Scientist: The starting design is an antibody Fv against a DUF2835 domain-containing protein from Halomonas.

Target: MHSIDVILHLSVTECLAYYEGRYDNVRARSVDGRWVVFPAHAVQRVVGHEGVHGVFRITFTDQGRFHHIVPLNRY

Starting design: VH: QVQLTESGPGLVAPSQSLSITCTVSGFSLTSNFDHWVRQPPGKGLEWLVVIRKNRPPGYNSALKSRLSISKDNSKSQVFLKMNSLQTDDTAMYYCARTAPMAYWGQGTTLTVSS VL: DIELTQSPATLSVTPGDSVSLSCRASQSVRIFLHWYQQKSHESPRLLIKYASMLVSGIPSRFSGSGSGTDFTLSINSVETEDFGMYFCQQGMDPPLTFGGGTKLEIK

Predicted complex (target, then binder):
Amino acid sequence: MHSIDVILHLSVTECLAYYEGRYDNVRARSVDGRWVVFPAHAVQRVVGHEGVHGVFRITFTDQGRFHHIVPLNRY
Amino acid sequence: QVQLTESGPGLVAPSQSLSITCTVSGFSLTSNFDHWVRQPPGKGLEWLVVIRKNRPPGYNSALKSRLSISKDNSKSQVFLKMNSLQTDDTAMYYCARTAPMAYWGQGTTLTVSS
Amino acid sequence: DIELTQSPATLSVTPGDSVSLSCRASQSVRIFLHWYQQKSHESPRLLIKYASMLVSGIPSRFSGSGSGTDFTLSINSVETEDFGMYFCQQGMDPPLTFGGGTKLEIK
């Protein structure tokens, strides 16, 4: 298991497009400035009526597959 | 306009297998979510299975051992197979498309009877 | 499995009344709660998606609210065409589940 912290600012409309399968992956900037790609269905775990905003910790398996996403309560 | 049409055997004896086909036409959506839902006479809706891109199919927990779903994108068809049919599998079977399920077929009736 | 409990099981009303139907989830489904109407001998029809978003072509007397575990479908001034079954459905994670339904019937 390894993790990376990413910055997300997604409108609810963008989040629903992901949920509806329009795009397979999300590309986001990490806190340390790298580009991170993760499966779009991860977004549904953290979306609310206002979309997704803030810093999130994404955990991957040792094989590089998405495992978990949680908000970091800085917003 | 998206249209979904179910076709199936109508009447099947107990212990046999169900095979039903959903044909999708008039497609203009980018979504790749296809569901099967059934409804016993006079009862509520029971979700059975979803097939979607880049994830394993999701199955109804109680029926998982008897269900399979597959898809032929070139023919715009979705297939449901259900083994070991019993009389309580008698229901209307619907296919539905998108997340959430915005498009529904008219349904096909399955009767499981001796 | 995420269970959805709908209440009441039956609502008997006169056209013109306003009503609310409840759906409660056994765990959070965030905004991924959808409402369907089913009239006799018809396929289900999506009314409200993502808890509160009215589907195109659905009359504005229908509205939805909630997030997490508690959800409400409201019909302002029920019309005779509104009688039938109403189901909630969670789309958070498979296995996807429907509530048991609320029957809206004429008093």

How does it sit?

Colleague: Every structure and binding outcome here is computed, and none is measured. H: and L: mark the heavy and light chains, each numbered sequentially; unprefixed residues are the target's.

The light chain covers helical L16, Y19, E20 and Q44 to V46, plus the loop from V47 to H49. The heavy chain meets Y19, E20, G21, D24 and H41. This design is our first baseline.

Scientist: What does H:S31I do to binding?

Colleague: Predicted binding holds steady. This CDR-H1 serine hydrogen-bonds to the E20 backbone, while isoleucine makes no lasting contact, so that bond seems dispensable.

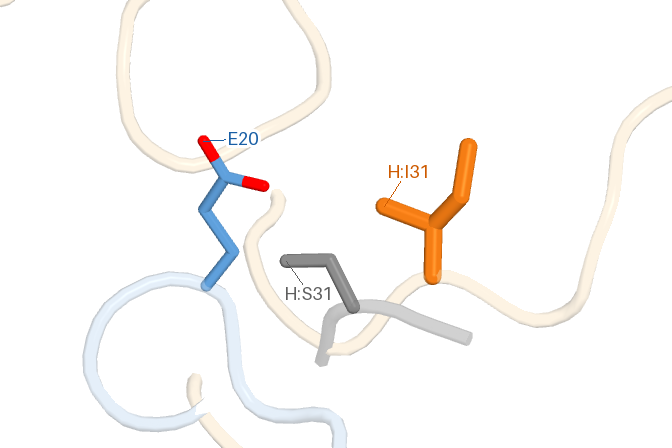
H:S31I beside E20, with the old side chain gray, the new one orange and the target blue. Each close-up shows one of several predicted models, with close polar atoms joined by dashes; the text follows the consensus of the predictions, so the two can differ.

Scientist: True or false: L:I31N+L:H34I+L:G91Y+L:M92Q would cost binding.

Colleague: True, predicted binding falls sharply, leaving no reliable pose. In the baseline, L:I31 lies against V47 to H49, L:H34 grazes Y19, and the L:G91 and L:M92 backbones bond to Y19 and Q44. Polar replacements may spoil packing, or tyrosine may crowd the site.

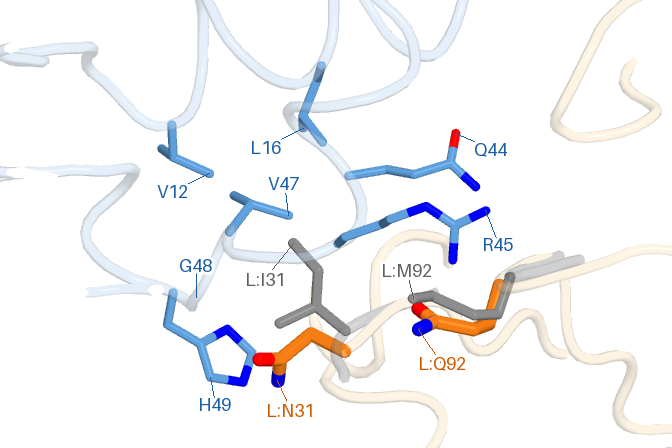
L:I31N and L:M92Q on the baseline pose, near Q44, R45 and V47 to H49.

Scientist: How does binding shift, if at all, with L:R30L+L:I31G+L:S52D+L:D93T?

Colleague: Far downward in the prediction, with no dependable pose. L:R30 in CDR-L1 normally bonds to the V46 and V47 backbones, and L:D93 in CDR-L3 pairs with R45. Leucine lacks side-chain donors, threonine lacks charge, and glycine removes the L:I31 packing surface, so several causes are plausible.

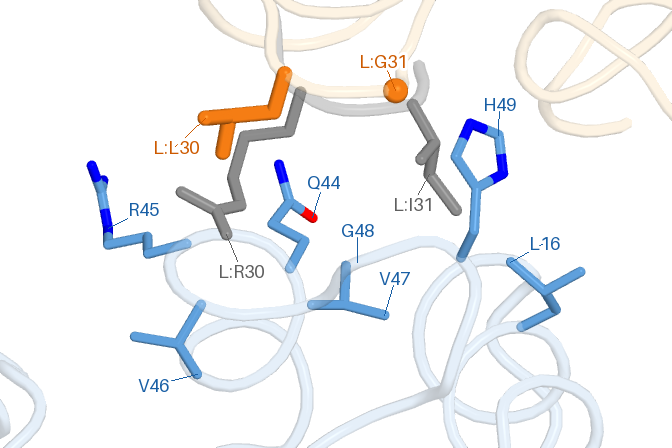
L:R30L and L:I31G on the baseline pose, near Q44 to H49.

Scientist: What does L:I31L+L:H34D+L:D93T do?

Colleague: It greatly weakens predicted binding, and the pose is uncertain. Leucine stays hydrophobic but changes shape, aspartate puts charge near Y19, and the R45 salt bridge is no longer possible. Their effects can't be separated.

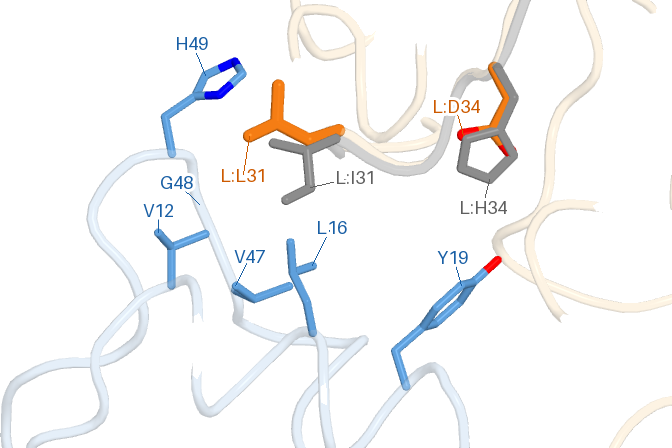
L:I31L and L:H34D on the baseline pose, near Y19 and V47 to H49.

Scientist: True or false: H:S31R would cost binding.

Colleague: False; predicted binding is retained. Arginine trades the E20 backbone bond for contact with G21 and R22 and a salt bridge to D24, without net benefit.

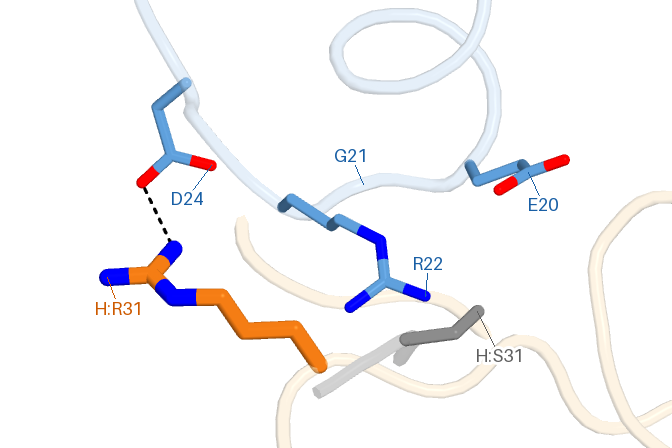
H:S31R with E20, G21, R22 and D24.

Scientist: Does binding shift with H:S31F?

Colleague: Not appreciably in the model. The ring rests on G21 instead of bonding to E20. This position appears tolerant of very different side chains, and we keep serine.

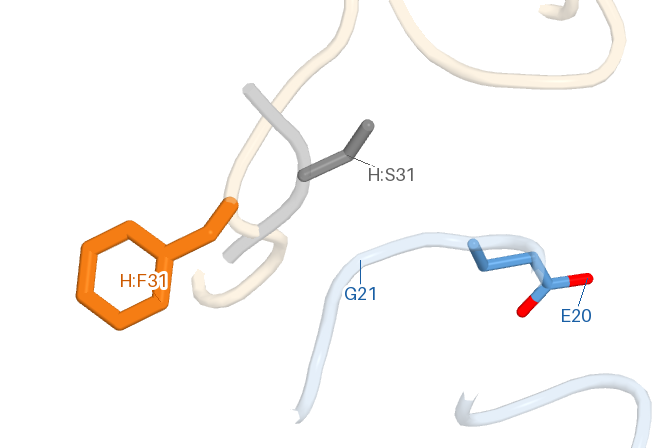
H:S31F with E20 and G21.

Scientist: What does H:F33L do?

Colleague: It weakens predicted binding severely. The CDR-H1 phenylalanine lies against E20 and G21, whereas leucine only brushes E20, and H:R55 loses contact with H41. Glycine leaves backbone exposed, which a flat ring probably covers better.

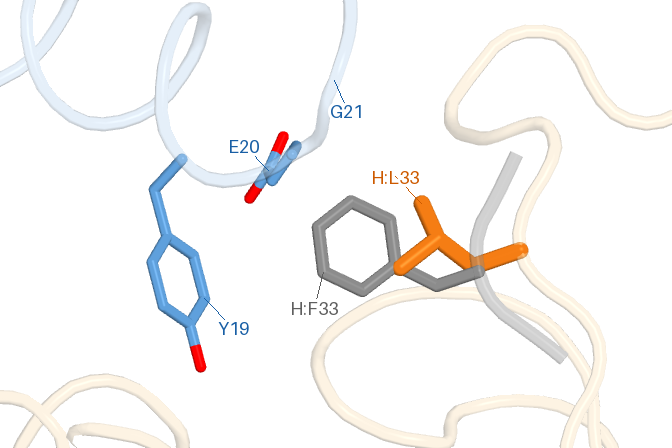
H:F33L with Y19, E20 and G21.

Scientist: True or false: H:K53E+L:I31L+L:F32Y+L:Y50F would cost binding.

Colleague: True, predicted binding drops steeply, and no pose is trustworthy. H:K53 had no stable contact. L:F32, nestled against Y19, Q44 and V47, gains a hydroxyl, while L:Y50 loses the one suited to bonding E20. Either could matter, as could the other mutations.

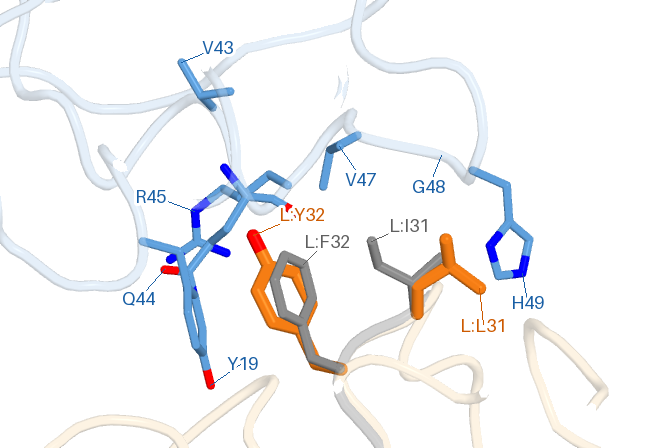
L:I31L and L:F32Y on the baseline pose, near Y19, Q44 and V47 to H49.

Scientist: How does binding shift with H:F33W+H:A99I+L:G91Q?

Colleague: Downward, as modelled. Tryptophan only skims Y19 and E20, replacing the packing on E20 and G21. Isoleucine in CDR-H3 adds E20 to alanine's Y19 contact, and glutamine keeps the backbone bond to Y19. Enlarging all these residues together may crowd that helix.

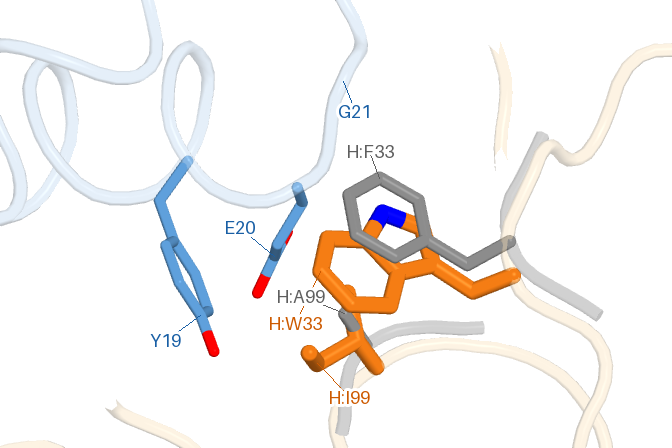
H:F33W and H:A99I with Y19, E20 and G21.

Scientist: What does H:F33Y+H:P100N+L:R30Q+L:G91N do?

Colleague: It sharply weakens predicted binding, with no credible pose. Glutamine lacks the reach and charge of L:R30 at V46 and V47, but the other mutations all alter the surroundings of Y19 and E20, so the cause is unresolved.

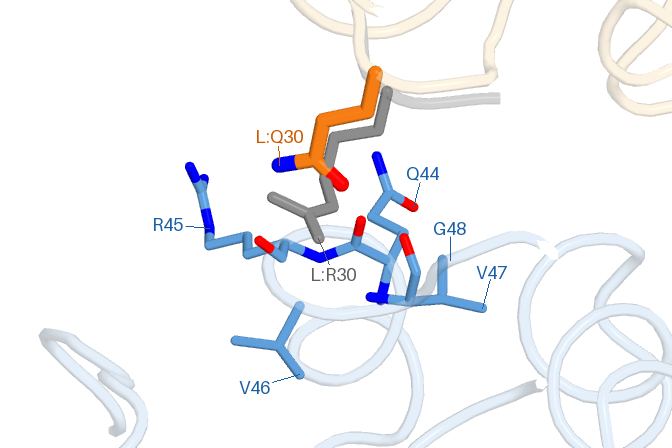
L:R30Q on the baseline pose, near Q44 to G48.

Scientist: True or false: H:N54D+L:R30N+L:Y50F would cost binding.

Colleague: True, much predicted binding is lost. H:N54 bonded to D24; aspartate puts like charges together. L:N30 holds V47 but releases R45 and V46, L:F50 keeps its packing without the E20 hydrogen bond, and L:I31 leaves its loop. New contacts from L:H34 to Y19 and L:K49 to E20 don't compensate.

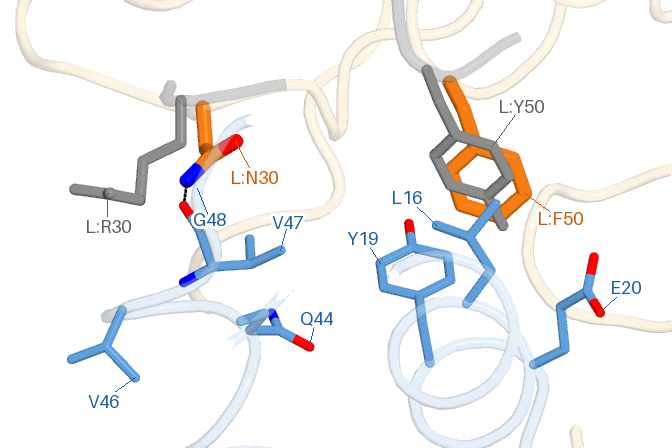
L:Y50F and L:R30N with L16, Y19, E20, V46 and V47.

Scientist: Does binding shift with L:R30Y alone?

Colleague: It plunges in the prediction, and the pose becomes unreliable. Arginine lay along R45 and V46 while bonding to the V46 and V47 backbones. A rigid ring presumably can't reproduce that combination of reach and hydrogen-bond donors.

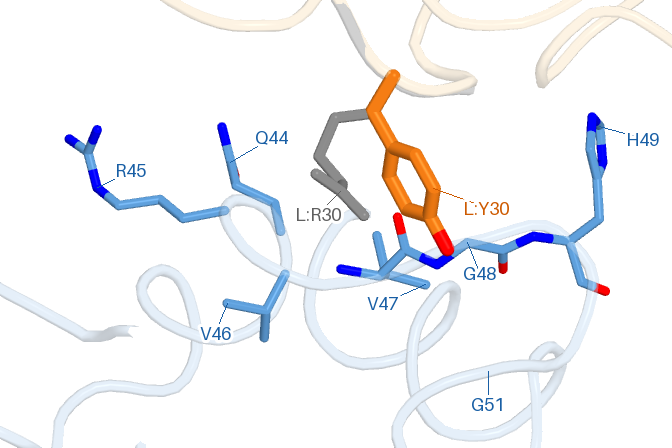
L:R30Y on the baseline pose, near Q44 to H49.

Scientist: What does L:F32H do?

Colleague: It weakens predicted binding drastically, leaving no convincing pose. Histidine is smaller and more polar, suggesting that the space among Y19, Q44 and V47 needs a full hydrophobic ring.

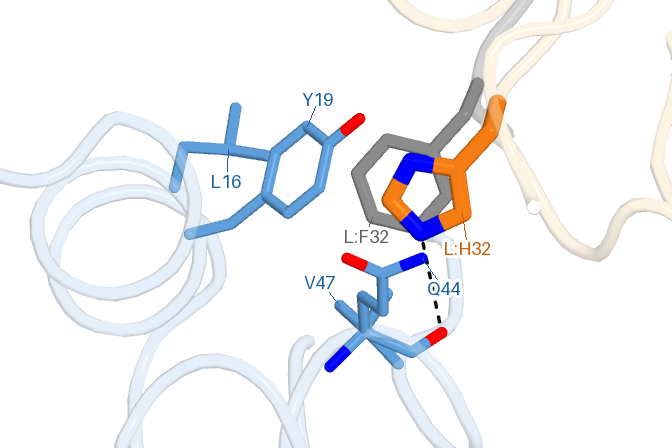
L:F32H with L16, Y19, Q44 and V47.

Scientist: True or false: H:P100K would cost binding.

Colleague: False; predicted binding improves. The CDR-H3 proline hardly reached Y19 and E20, while lysine forms a salt bridge with E20, the likely source of the gain. This mutant becomes the baseline.

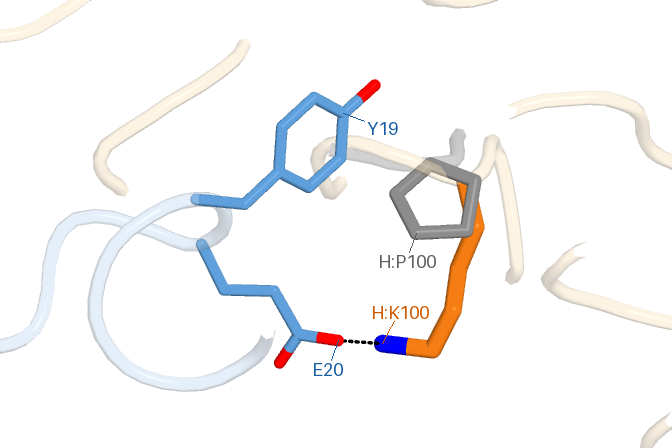
H:P100K with Y19 and E20.

Scientist: How does binding shift with H:F33W+H:K53R+L:S52L+L:M92F?

Colleague: Upward, as modelled, so all are carried forward. Tryptophan replaces packing on E20 with packing on Y19 and a bond to the E20 backbone, a fit it missed in its earlier combination. H:R53 in CDR-H2 turns a glancing D24 contact into a salt bridge and bonds to the G21 backbone. L:L52 rests on H49, which serine only grazed, and L:F92 preserves the Q44 and R45 contacts. No single mutation can take the credit.

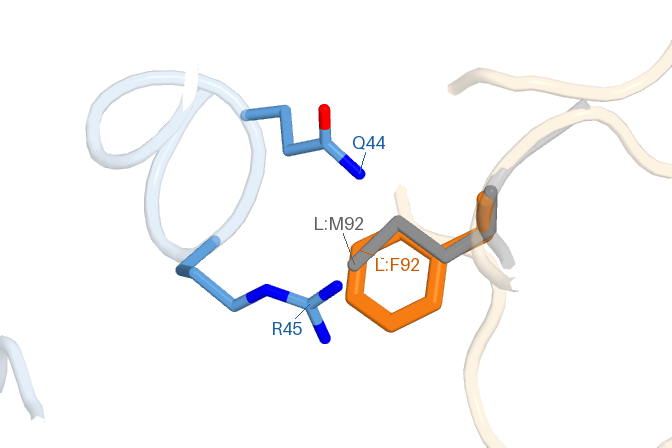
L:M92F with Q44 and R45.

Scientist: What does H:N32S+H:R52K+L:L96F do?

Colleague: It strengthens predicted binding and becomes the baseline. None of these positions steadily touches the target, before or after, so direct contacts don't explain it. Elsewhere, H:R55 gains a salt bridge to D24 as H:N54 lets go, and L:F32 reaches L16, perhaps through loop adjustments.

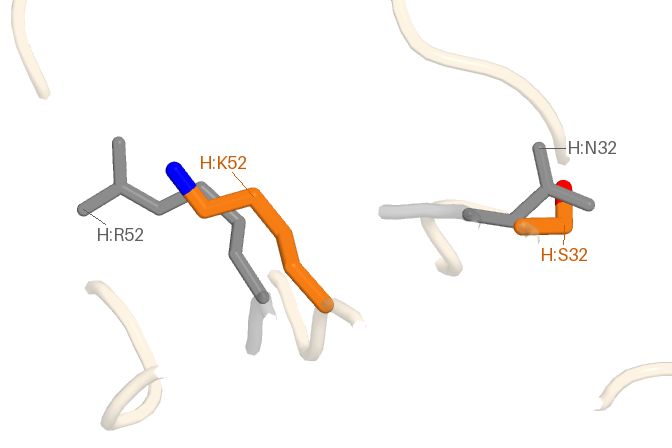
H:N32S and H:R52K, with no target residue near enough to draw.

Scientist: True or false: H:R53K+L:L52S+L:F96W would cost binding.

Colleague: True, predicted binding declines. Lysine loses the G21 backbone bond, serine swaps packing on H49 for a hydrogen bond, and tryptophan just brushes Y19. That suggests, without isolating either, that H:R53 or L:L52 helps. The baseline stands.

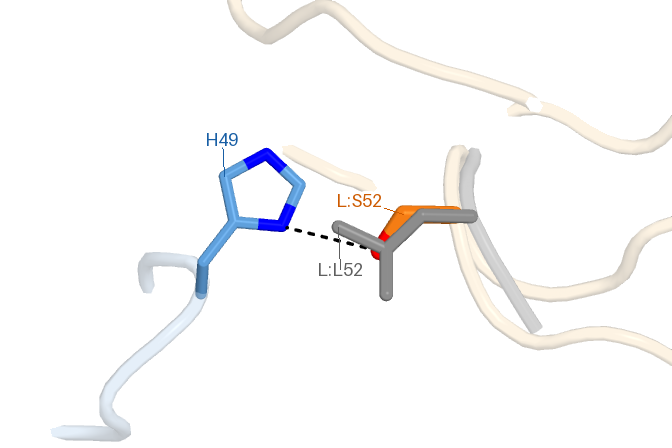
L:L52S with H49.

Scientist: Which design is best overall?

Colleague: The one carrying H:N32S+H:F33W+H:R52K+H:K53R+H:P100K+L:S52L+L:M92F+L:L96F. Its predicted binding is far better than the start's, and its modelled interface is confident.

Final design: VH: QVQLTESGPGLVAPSQSLSITCTVSGFSLTSSWDHWVRQPPGKGLEWLVVIKRNRPPGYNSALKSRLSISKDNSKSQVFLKMNSLQTDDTAMYYCARTAKMAYWGQGTTLTVSS VL: DIELTQSPATLSVTPGDSVSLSCRASQSVRIFLHWYQQKSHESPRLLIKYALMLVSGIPSRFSGSGSGTDFTLSINSVETEDFGMYFCQQGFDPPFTFGGGTKLEIK

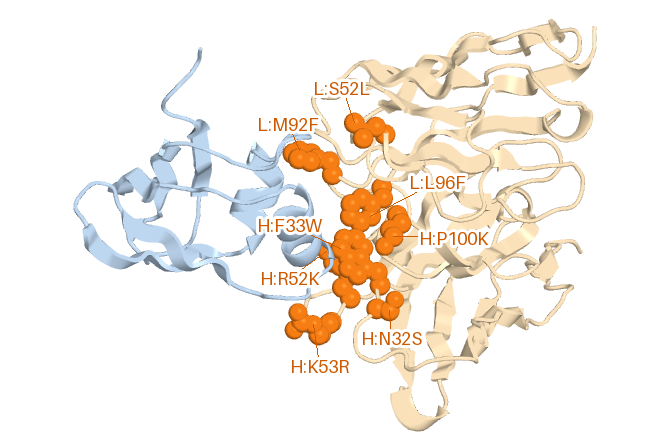
The final complex, with the target pale blue, the binder pale orange and mutated side chains as orange spheres.

Scientist: So what does this target want from a binder?

Colleague: The predictions favor arginine at L:30 for the V46 and V47 backbone, phenylalanine at L:32 against Y19, Q44 and V47, an aromatic ring at H:33, and lysine at H:100 to pair with E20. Single mutations support those choices.

Evidence from combinations favors tryptophan as that H:33 ring, H:R53 toward G21, L:I31 and L:L52 against the H49 loop, L:Y50 bonding to E20, and L:D93 opposite R45. The best model also keeps H:R55 paired with D24, and backbone bonds from L:G91 and L:F92 to Y19 and Q44.

H:31 appears flexible in what it accepts. The predictions argue against tyrosine at L:30, histidine at L:32 and leucine at H:33 and, less directly, against an acid facing D24 or enlarging several residues around Y19 at once.